Interviewer: The site on our target, an HxlR family transcriptional regulator from Hoylesella pleuritidis, mixes greasy side chains with polar and charged ones across helices and loops. A nanobody has to cover the former without stranding the latter away from water.

The target sequence is: MAEYSTCPVRQVISKFGNKWSILILYSLHTSERGILRFNELRLLIPDCSPKMLSATLKSLEQSHLIHREIYPVVPPKVEYSLTTTGHSLMPVIMALIEWADQHFDEIVTKKNF

The starting nanobody, numbered sequentially along its chain, is: QVKLQESGGGLVQPGGSLRLSCASSVPTSLLKSQGWYRQAPGKQRELVAGIYQDGSTEYADSVKGRFTISRDDAKNTVFLQMNSLTTEDTAVYYCNALLVFLKSRNDYWGQGTQVTVSS

Co-folded model of the target and the binder:
């Protein structure tokens, strides 16, 4: 096993430091009720495959950043929300998104000559 | 994908009433706004009435006092009550929903329902 696998910073960042995790966290944070179902997340993030969305949600839940609640109704209702830890991360995530929005031209569209 | 289905259009005499319905495939809590637009032959599509996430409403001047927009969040449905109809109200009426995500605006439209006011 690589020595880097024990690094606290690398370990923590790996849990949320990808496009899909950031978009999911953003979606939950900005939703009116702070609660979304799987198909609602698919609507907000249509470029994420259902398989990738499911895997990313599972990873975020296992990292204690989101909460998954299943209600025993017919049909079964599954809802996602941010945990207390997930909420504490959001100021950082929102700052990142704001920075990305402000620097889109420089990072993505500006040509290097 | 947000699907919108209008119903309730038809033929009505001047002075009459109609109630349009627009069922949404997604909860109203996901939508920044919903509304009704209309387009008469040879004219541009115009806003008739809108309802926002916070429940506030707006109306075109030509329909104020005659039309009322409302919604039923349990049914994911928006209504337009149209009273005191005139021939000037004849148009195809379109349901609209606005989804805002990461500062991107996406407008979704129904197929439209015809309202004809004639004697």
């Amino acid at each position: 096993m690589a020595e880097y696998s024990t690094c606290p910073v690398r370990q923590v960042i790996s849990k949320f430091g990808n496009k899909w995790s950031i978009l999911i966290l953003y979606s939950l944070h900005t939703s009116e009720r702070g609660i979304l179902r799987f198909n609602e997340l698919r609507l907000l993030i249509p470029d994420c495959s259902p398989k990738m969305l499911s895997a990313t949600l599972k990873s975020l839940e296992q990292s204690h950043l989101i909460h998954r609640e299943i209600y025993p109704v017919v049909p079964p209702k599954v809802e996602y929300s941010l945990t207390t830890t997930g909420h504490s991360l959001m100021p950082v995530i929102m700052a990142l998104i704001e920075w990305a929005d402000q620097h889109f031209d420089e990072i993505v569209t500006k040509k290097n000559f | 994908q947000v699907k919108l289905q209008e119903s309730g259009g038809g033929l009505v005499q001047p002075g009459g009433s109609l109630r349009l319905s627009c069922a949404s495939s997604v909860p109203t809590s996901l939508l920044k706004s919903q509304g009704w637009y209309r387009q008469a032959p040879g004219k541009q599509r115009e806003l008739v009435a809108g309802i926002y996430q916070d429940g506030s409403t707006e109306y075109a001047d030509s329909v104020k006092g005659r039309f009322t927009i409302s919604r039923d969040d349990a049914k994911n449905t928006v209504f337009l009550q149209m009273n005191s109809l005139t021939t000037e109200d004849t148009a195809v009426y379109y349901c609209n929903a606005l989804l805002v995500f990461l500062k991107s605006r996406n407008d979704y439209w129904g197929q439209g329902t015809q309202v004809t006011v004639s004697s």

How is each candidate judged?

Designer: Structures and binding effects alike come from a computer model, not from measurement. Each candidate is compared with the parent, the best design so far.

Interviewer: What does F101N+N106Y, in CDR3, do?

Designer: Predicted binding is weaker. The binder's F101 lies against target Y26, S27, L44 and I45, while its N106 has no steady partner. The candidate cannot be placed reliably. Losing the ring is a plausible cause, but the pair doesn't isolate it.

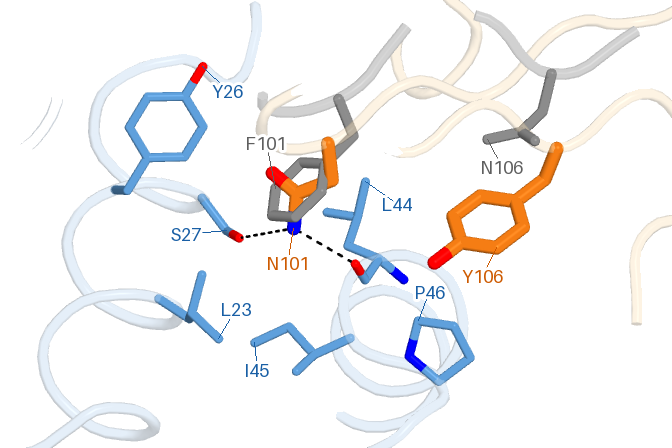
F101N+N106Y near target Y26, S27, L44 and P46, with old side chains gray, new ones orange and target residues blue. In every panel, a dashed line is a polar contact in that particular model; some don't hold up in repeat predictions, and the text doesn't count them.

Interviewer: And L99M+F101E, in the same loop?

Designer: That is predicted to impair binding. The binder's L99 rests on target L43, beside the patch under F101. The new contacts are uncertain, though burying a charged glutamate in place of phenylalanine would probably be costly.

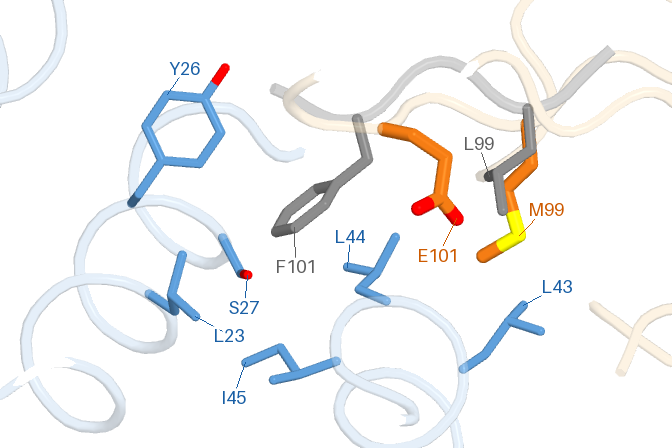
L99M+F101E laid onto the parent's pose, near target Y26, L43 and L44.

Interviewer: What about S29H, in CDR1?

Designer: Predicted binding is about the same, so the parent stays. Serine grazes target E32, whereas histidine lies against target R33, and the binder's K103 gains packing against target D101. These contacts bring no evident benefit.

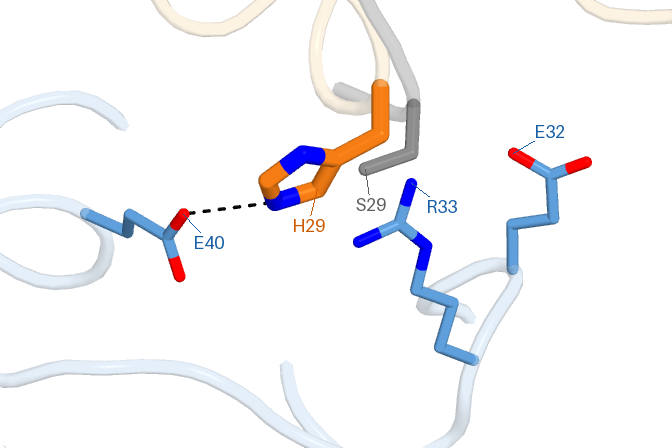
S29H with target E32, R33 and E40.

Interviewer: How does Y108W, at the end of CDR3, fare?

Designer: The predicted effect is positive, and this becomes the parent. Tryptophan offers a larger aromatic surface, but neither ring touches the target steadily here, so the contacts don't explain the gain.

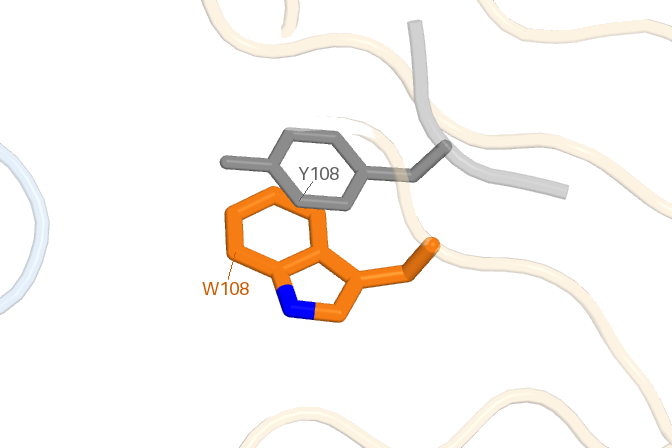
Y108W, with no target residue close enough to draw.

Interviewer: What happens with S29R+L99I+F101L+L102N?

Designer: Predicted binding is far weaker. In the parent, L99 covers target L43 and L44, F101 covers target Y26, S27 and L44, and L102 also meets Y26. No dependable arrangement emerges for the candidate. Reshaping this whole hydrophobic face may be the trouble, though the new CDR1 arginine could contribute.

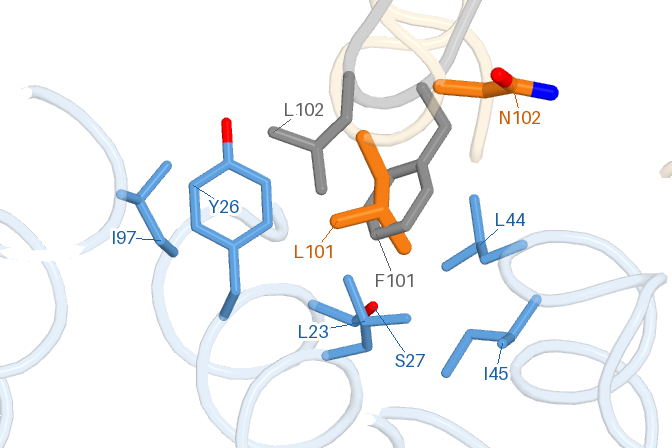
F101L+L102N near target L23, Y26, L44 and I97.

Interviewer: And L102M alone?

Designer: Its predicted effect is negative. Leucine leans on target Y26, and the longer methionine keeps that contact while reaching target L23 and I97. Touching more residues is therefore no guarantee of improvement, and the contacts leave this loss unexplained.

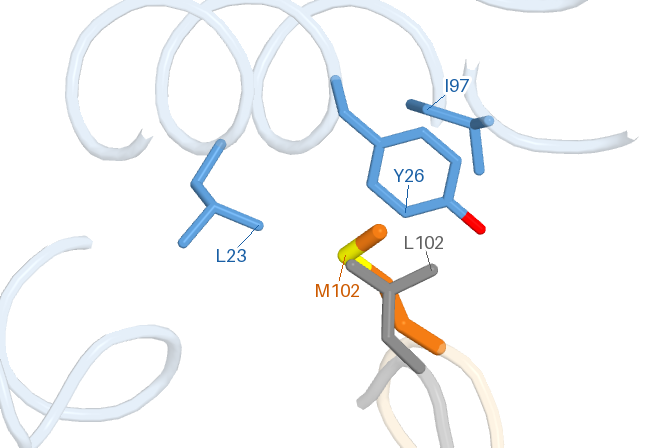
L102M with target L23, Y26 and I97.

Interviewer: What does S29D+L30N+F101I+N106D give?

Designer: It is predicted to impair binding severely, and its placement is unresolved. The binder gives up L30, which sits against target E40 and L44, along with the F101 ring. It also adds acids near an already partly acidic site. Lost packing and repulsion are both possible causes.

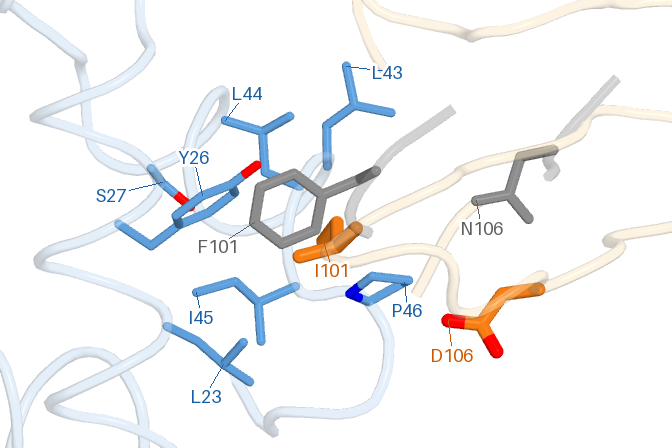
F101I+N106D near target Y26, L44 and P46.

Interviewer: What about L102T?

Designer: Predicted binding is much weaker. Leucine's contact with target Y26 gives way to a complex too uncertain to read. Threonine is shorter, more polar and branched near the backbone, so I infer that it covers the tyrosine poorly.

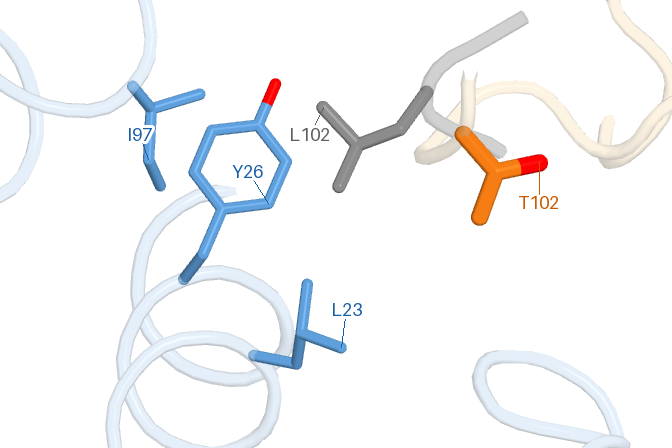
L102T with target L23, Y26 and I97.

Interviewer: And K103Y, one step along CDR3?

Designer: The predicted effect is strongly negative. The binder's K103 lies against target D101 and forms a salt bridge with it. Tyrosine cannot supply that positive charge, and the model finds no convincing fit. As a lone replacement, this suggests that the charge pair matters.

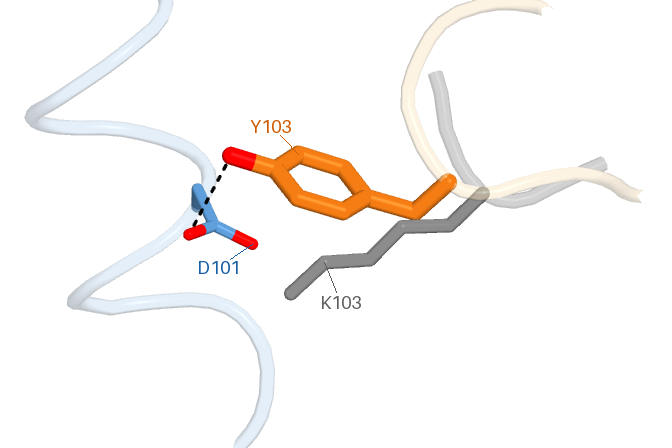
K103Y with target D101.

Interviewer: How does L99H+F101W compare?

Designer: It is predicted to impair binding greatly. The parent's residues together cover target Y26, S27, L43 and L44, while the new ones have no trustworthy position. Histidine may be too polar for the leucines, or tryptophan too bulky for the space.

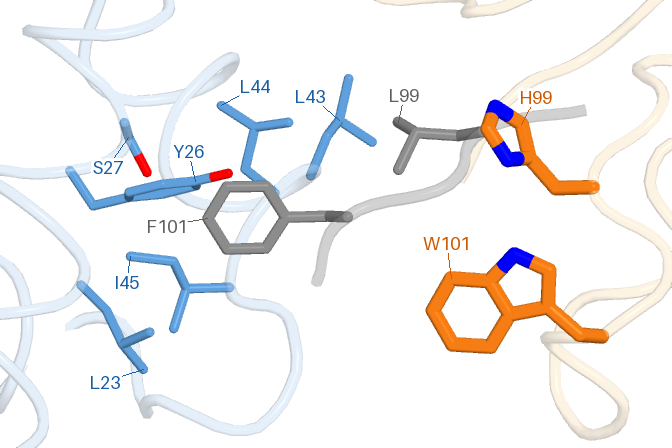
L99H+F101W laid onto the parent's pose, near target Y26, S27, L43 and L44.

Interviewer: What does F101N do by itself?

Designer: Predicted binding is weaker, with no reliable geometry. In this parent, the small amide apparently cannot make up for the ring's packing against target Y26, S27 and L44.

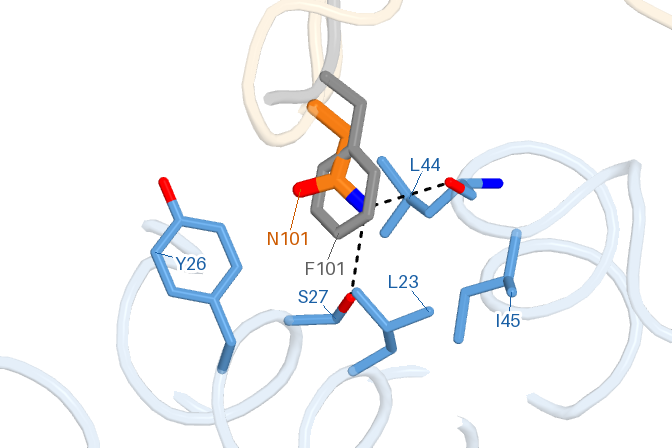
F101N near target Y26, S27 and L44.

Interviewer: And F101Y?

Designer: The predicted effect is roughly neutral, so the parent still carries only Y108W. Tyrosine preserves the ring's contacts and adds hydrogen bonds to target S27 and the backbone of target L23. Those bonds may merely repay the cost of taking its hydroxyl out of water.

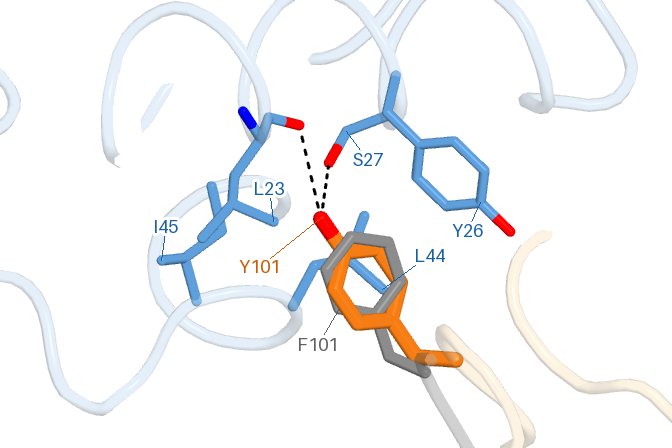
F101Y with target L23, Y26, S27 and L44.

Interviewer: What comes of Q53R+L99I, spanning CDR2 and CDR3?

Designer: Predicted binding is stronger, and both replacements are kept. The binder's Q53 hydrogen-bonds to target E32 in the starting design, but has no steady contact in this parent, and neither does arginine. Isoleucine touches target L43 and L44 more lightly than leucine, while the binder's F101 gains contact with target L23 and I45. The loop may settle better, but neither replacement can take the credit alone.

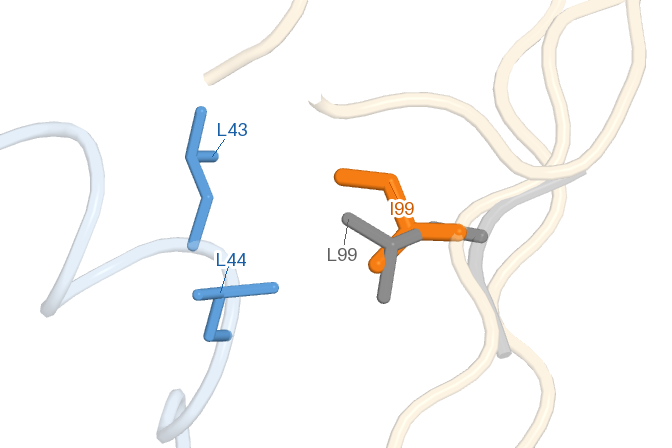
L99I with target L43 and L44.

Interviewer: What about V26I, in CDR1?

Designer: It is predicted to improve binding and joins the parent. Valine rests on target L43, whereas the larger isoleucine only brushes it, and the binder's S29 loses its packing against target E32. These lighter contacts don't account for the gain.

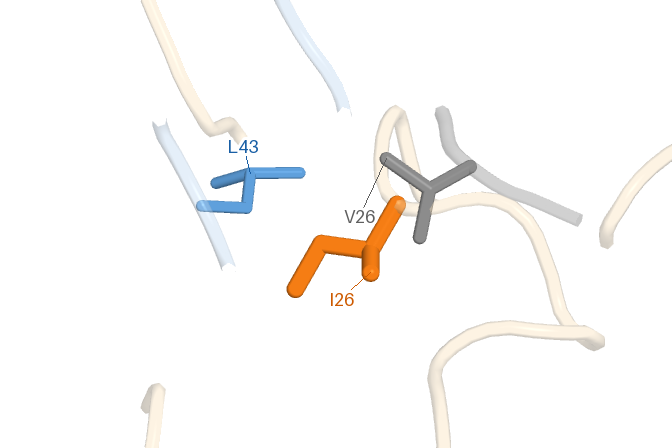
V26I with target L43.

Interviewer: How does S29F+F101N+L102M+N106W fare?

Designer: The predicted effect is positive, making this the parent. The binder's S29 only skims target E32, but F29 lies against target L36 and E40. Likewise, its N106 hardly reaches target P46, but W106 covers P46 and D47. The binder's N101 retains contact with target Y26 and L44, loses I45, and hydrogen-bonds to S27 and the L44 backbone. Its M102 adds target L23 and I97 to Y26. Meanwhile, the binder's V2 and P27 loosen from target L43 and E40, respectively.

F101N and L102M each impair predicted binding alone in an earlier parent, so context matters. Perhaps the new aromatic contacts free position 101 for a polar role, though the intervening replacements could also help.

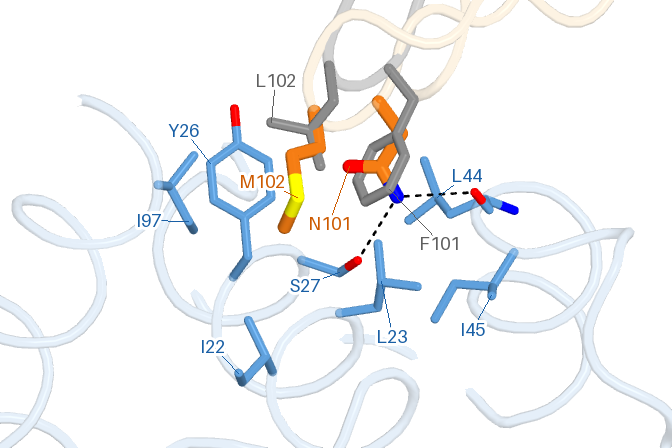
F101N+L102M among target L23, Y26, S27, L44 and I97.

Interviewer: And I26K+P27L+F29L+N101K?

Designer: Predicted binding is far weaker, and the new contacts cannot be assigned. Lysine is unlikely to reproduce the short asparagine's hydrogen bonds to target S27 and L44, and leucine offers target L36 and E40 less surface than phenylalanine. Removing proline might also loosen CDR1.

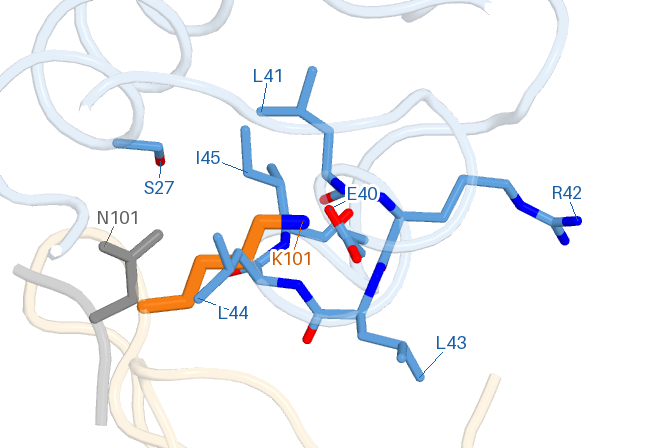
N101K laid onto the parent's pose, near target S27, L44 and I45.

Interviewer: What does E58N, in CDR2, do?

Designer: It leaves predicted binding essentially unchanged and is not kept. Neither side chain has a steady target partner, which may be why removing the charge matters so little.

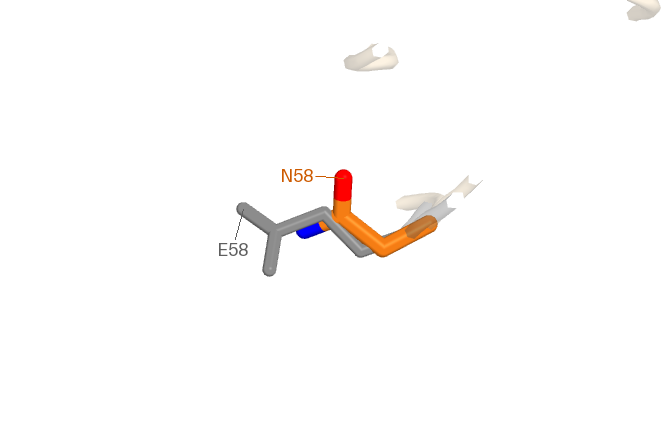
E58N, with no target residue close enough to draw.

Interviewer: What about F29V+N101D+W106N+W108Y?

Designer: The predicted effect is strongly negative, with no credible placement. It removes the rings lying on target L36, E40, P46 and D47, and shrinks the binder's W108, which in this parent contacts target L43. Aspartate also lacks asparagine's ability to donate hydrogen bonds from its side chain. Any of these losses could contribute.

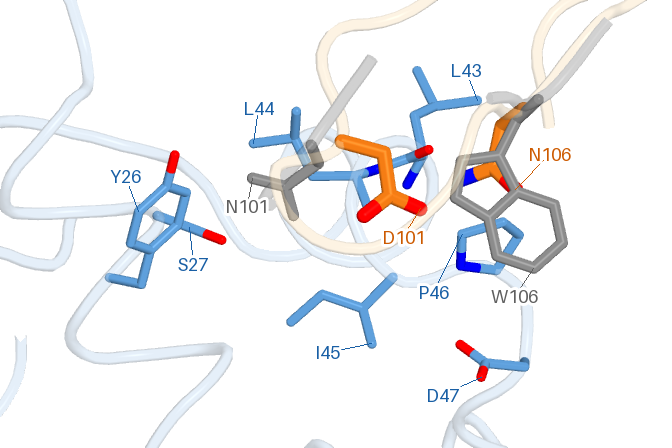
N101D+W106N laid onto the parent's pose, near target S27, L44, P46 and D47.

Interviewer: Which design comes out best overall?

Designer: The one carrying V26I+S29F+Q53R+L99I+F101N+L102M+N106W+Y108W. Its predicted binding is far stronger than the starting nanobody's, with moderate confidence in the modelled interface.

Its sequence is: QVKLQESGGGLVQPGGSLRLSCASSIPTFLLKSQGWYRQAPGKQRELVAGIYRDGSTEYADSVKGRFTISRDDAKNTVFLQMNSLTTEDTAVYYCNALIVNMKSRWDWWGQGTQVTVSS

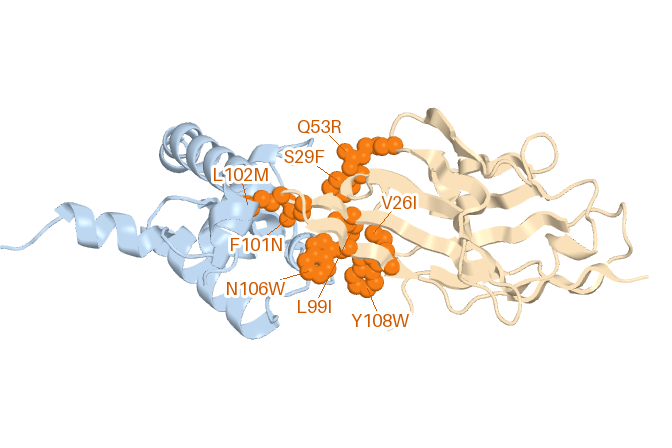
The final complex, with the target pale blue, the binder pale orange and side chains that differ from the start as orange spheres.

Interviewer: So what does this target want from a binder?

Designer: The predictions favor broad nonpolar coverage with well-placed polar partners. The binder's L30, I99 and W108 gather around target L43 and L44. Its aromatic F29 covers target L36 and E40, and its W106 covers target P46 and D47, although neither ring's benefit is isolated. Binder position 102 suits a long hydrophobic side chain against target Y26, and position 103 a lysine paired with target D101. Binder position 101 takes phenylalanine or tyrosine in the earlier setting, and a hydrogen-bonding asparagine in the final one.

The predictions argue against threonine at binder position 102, giving up the salt bridge at 103, or introducing asparagine at 101 on its own. Charged residues at 101 also look risky, though they appear only alongside other replacements.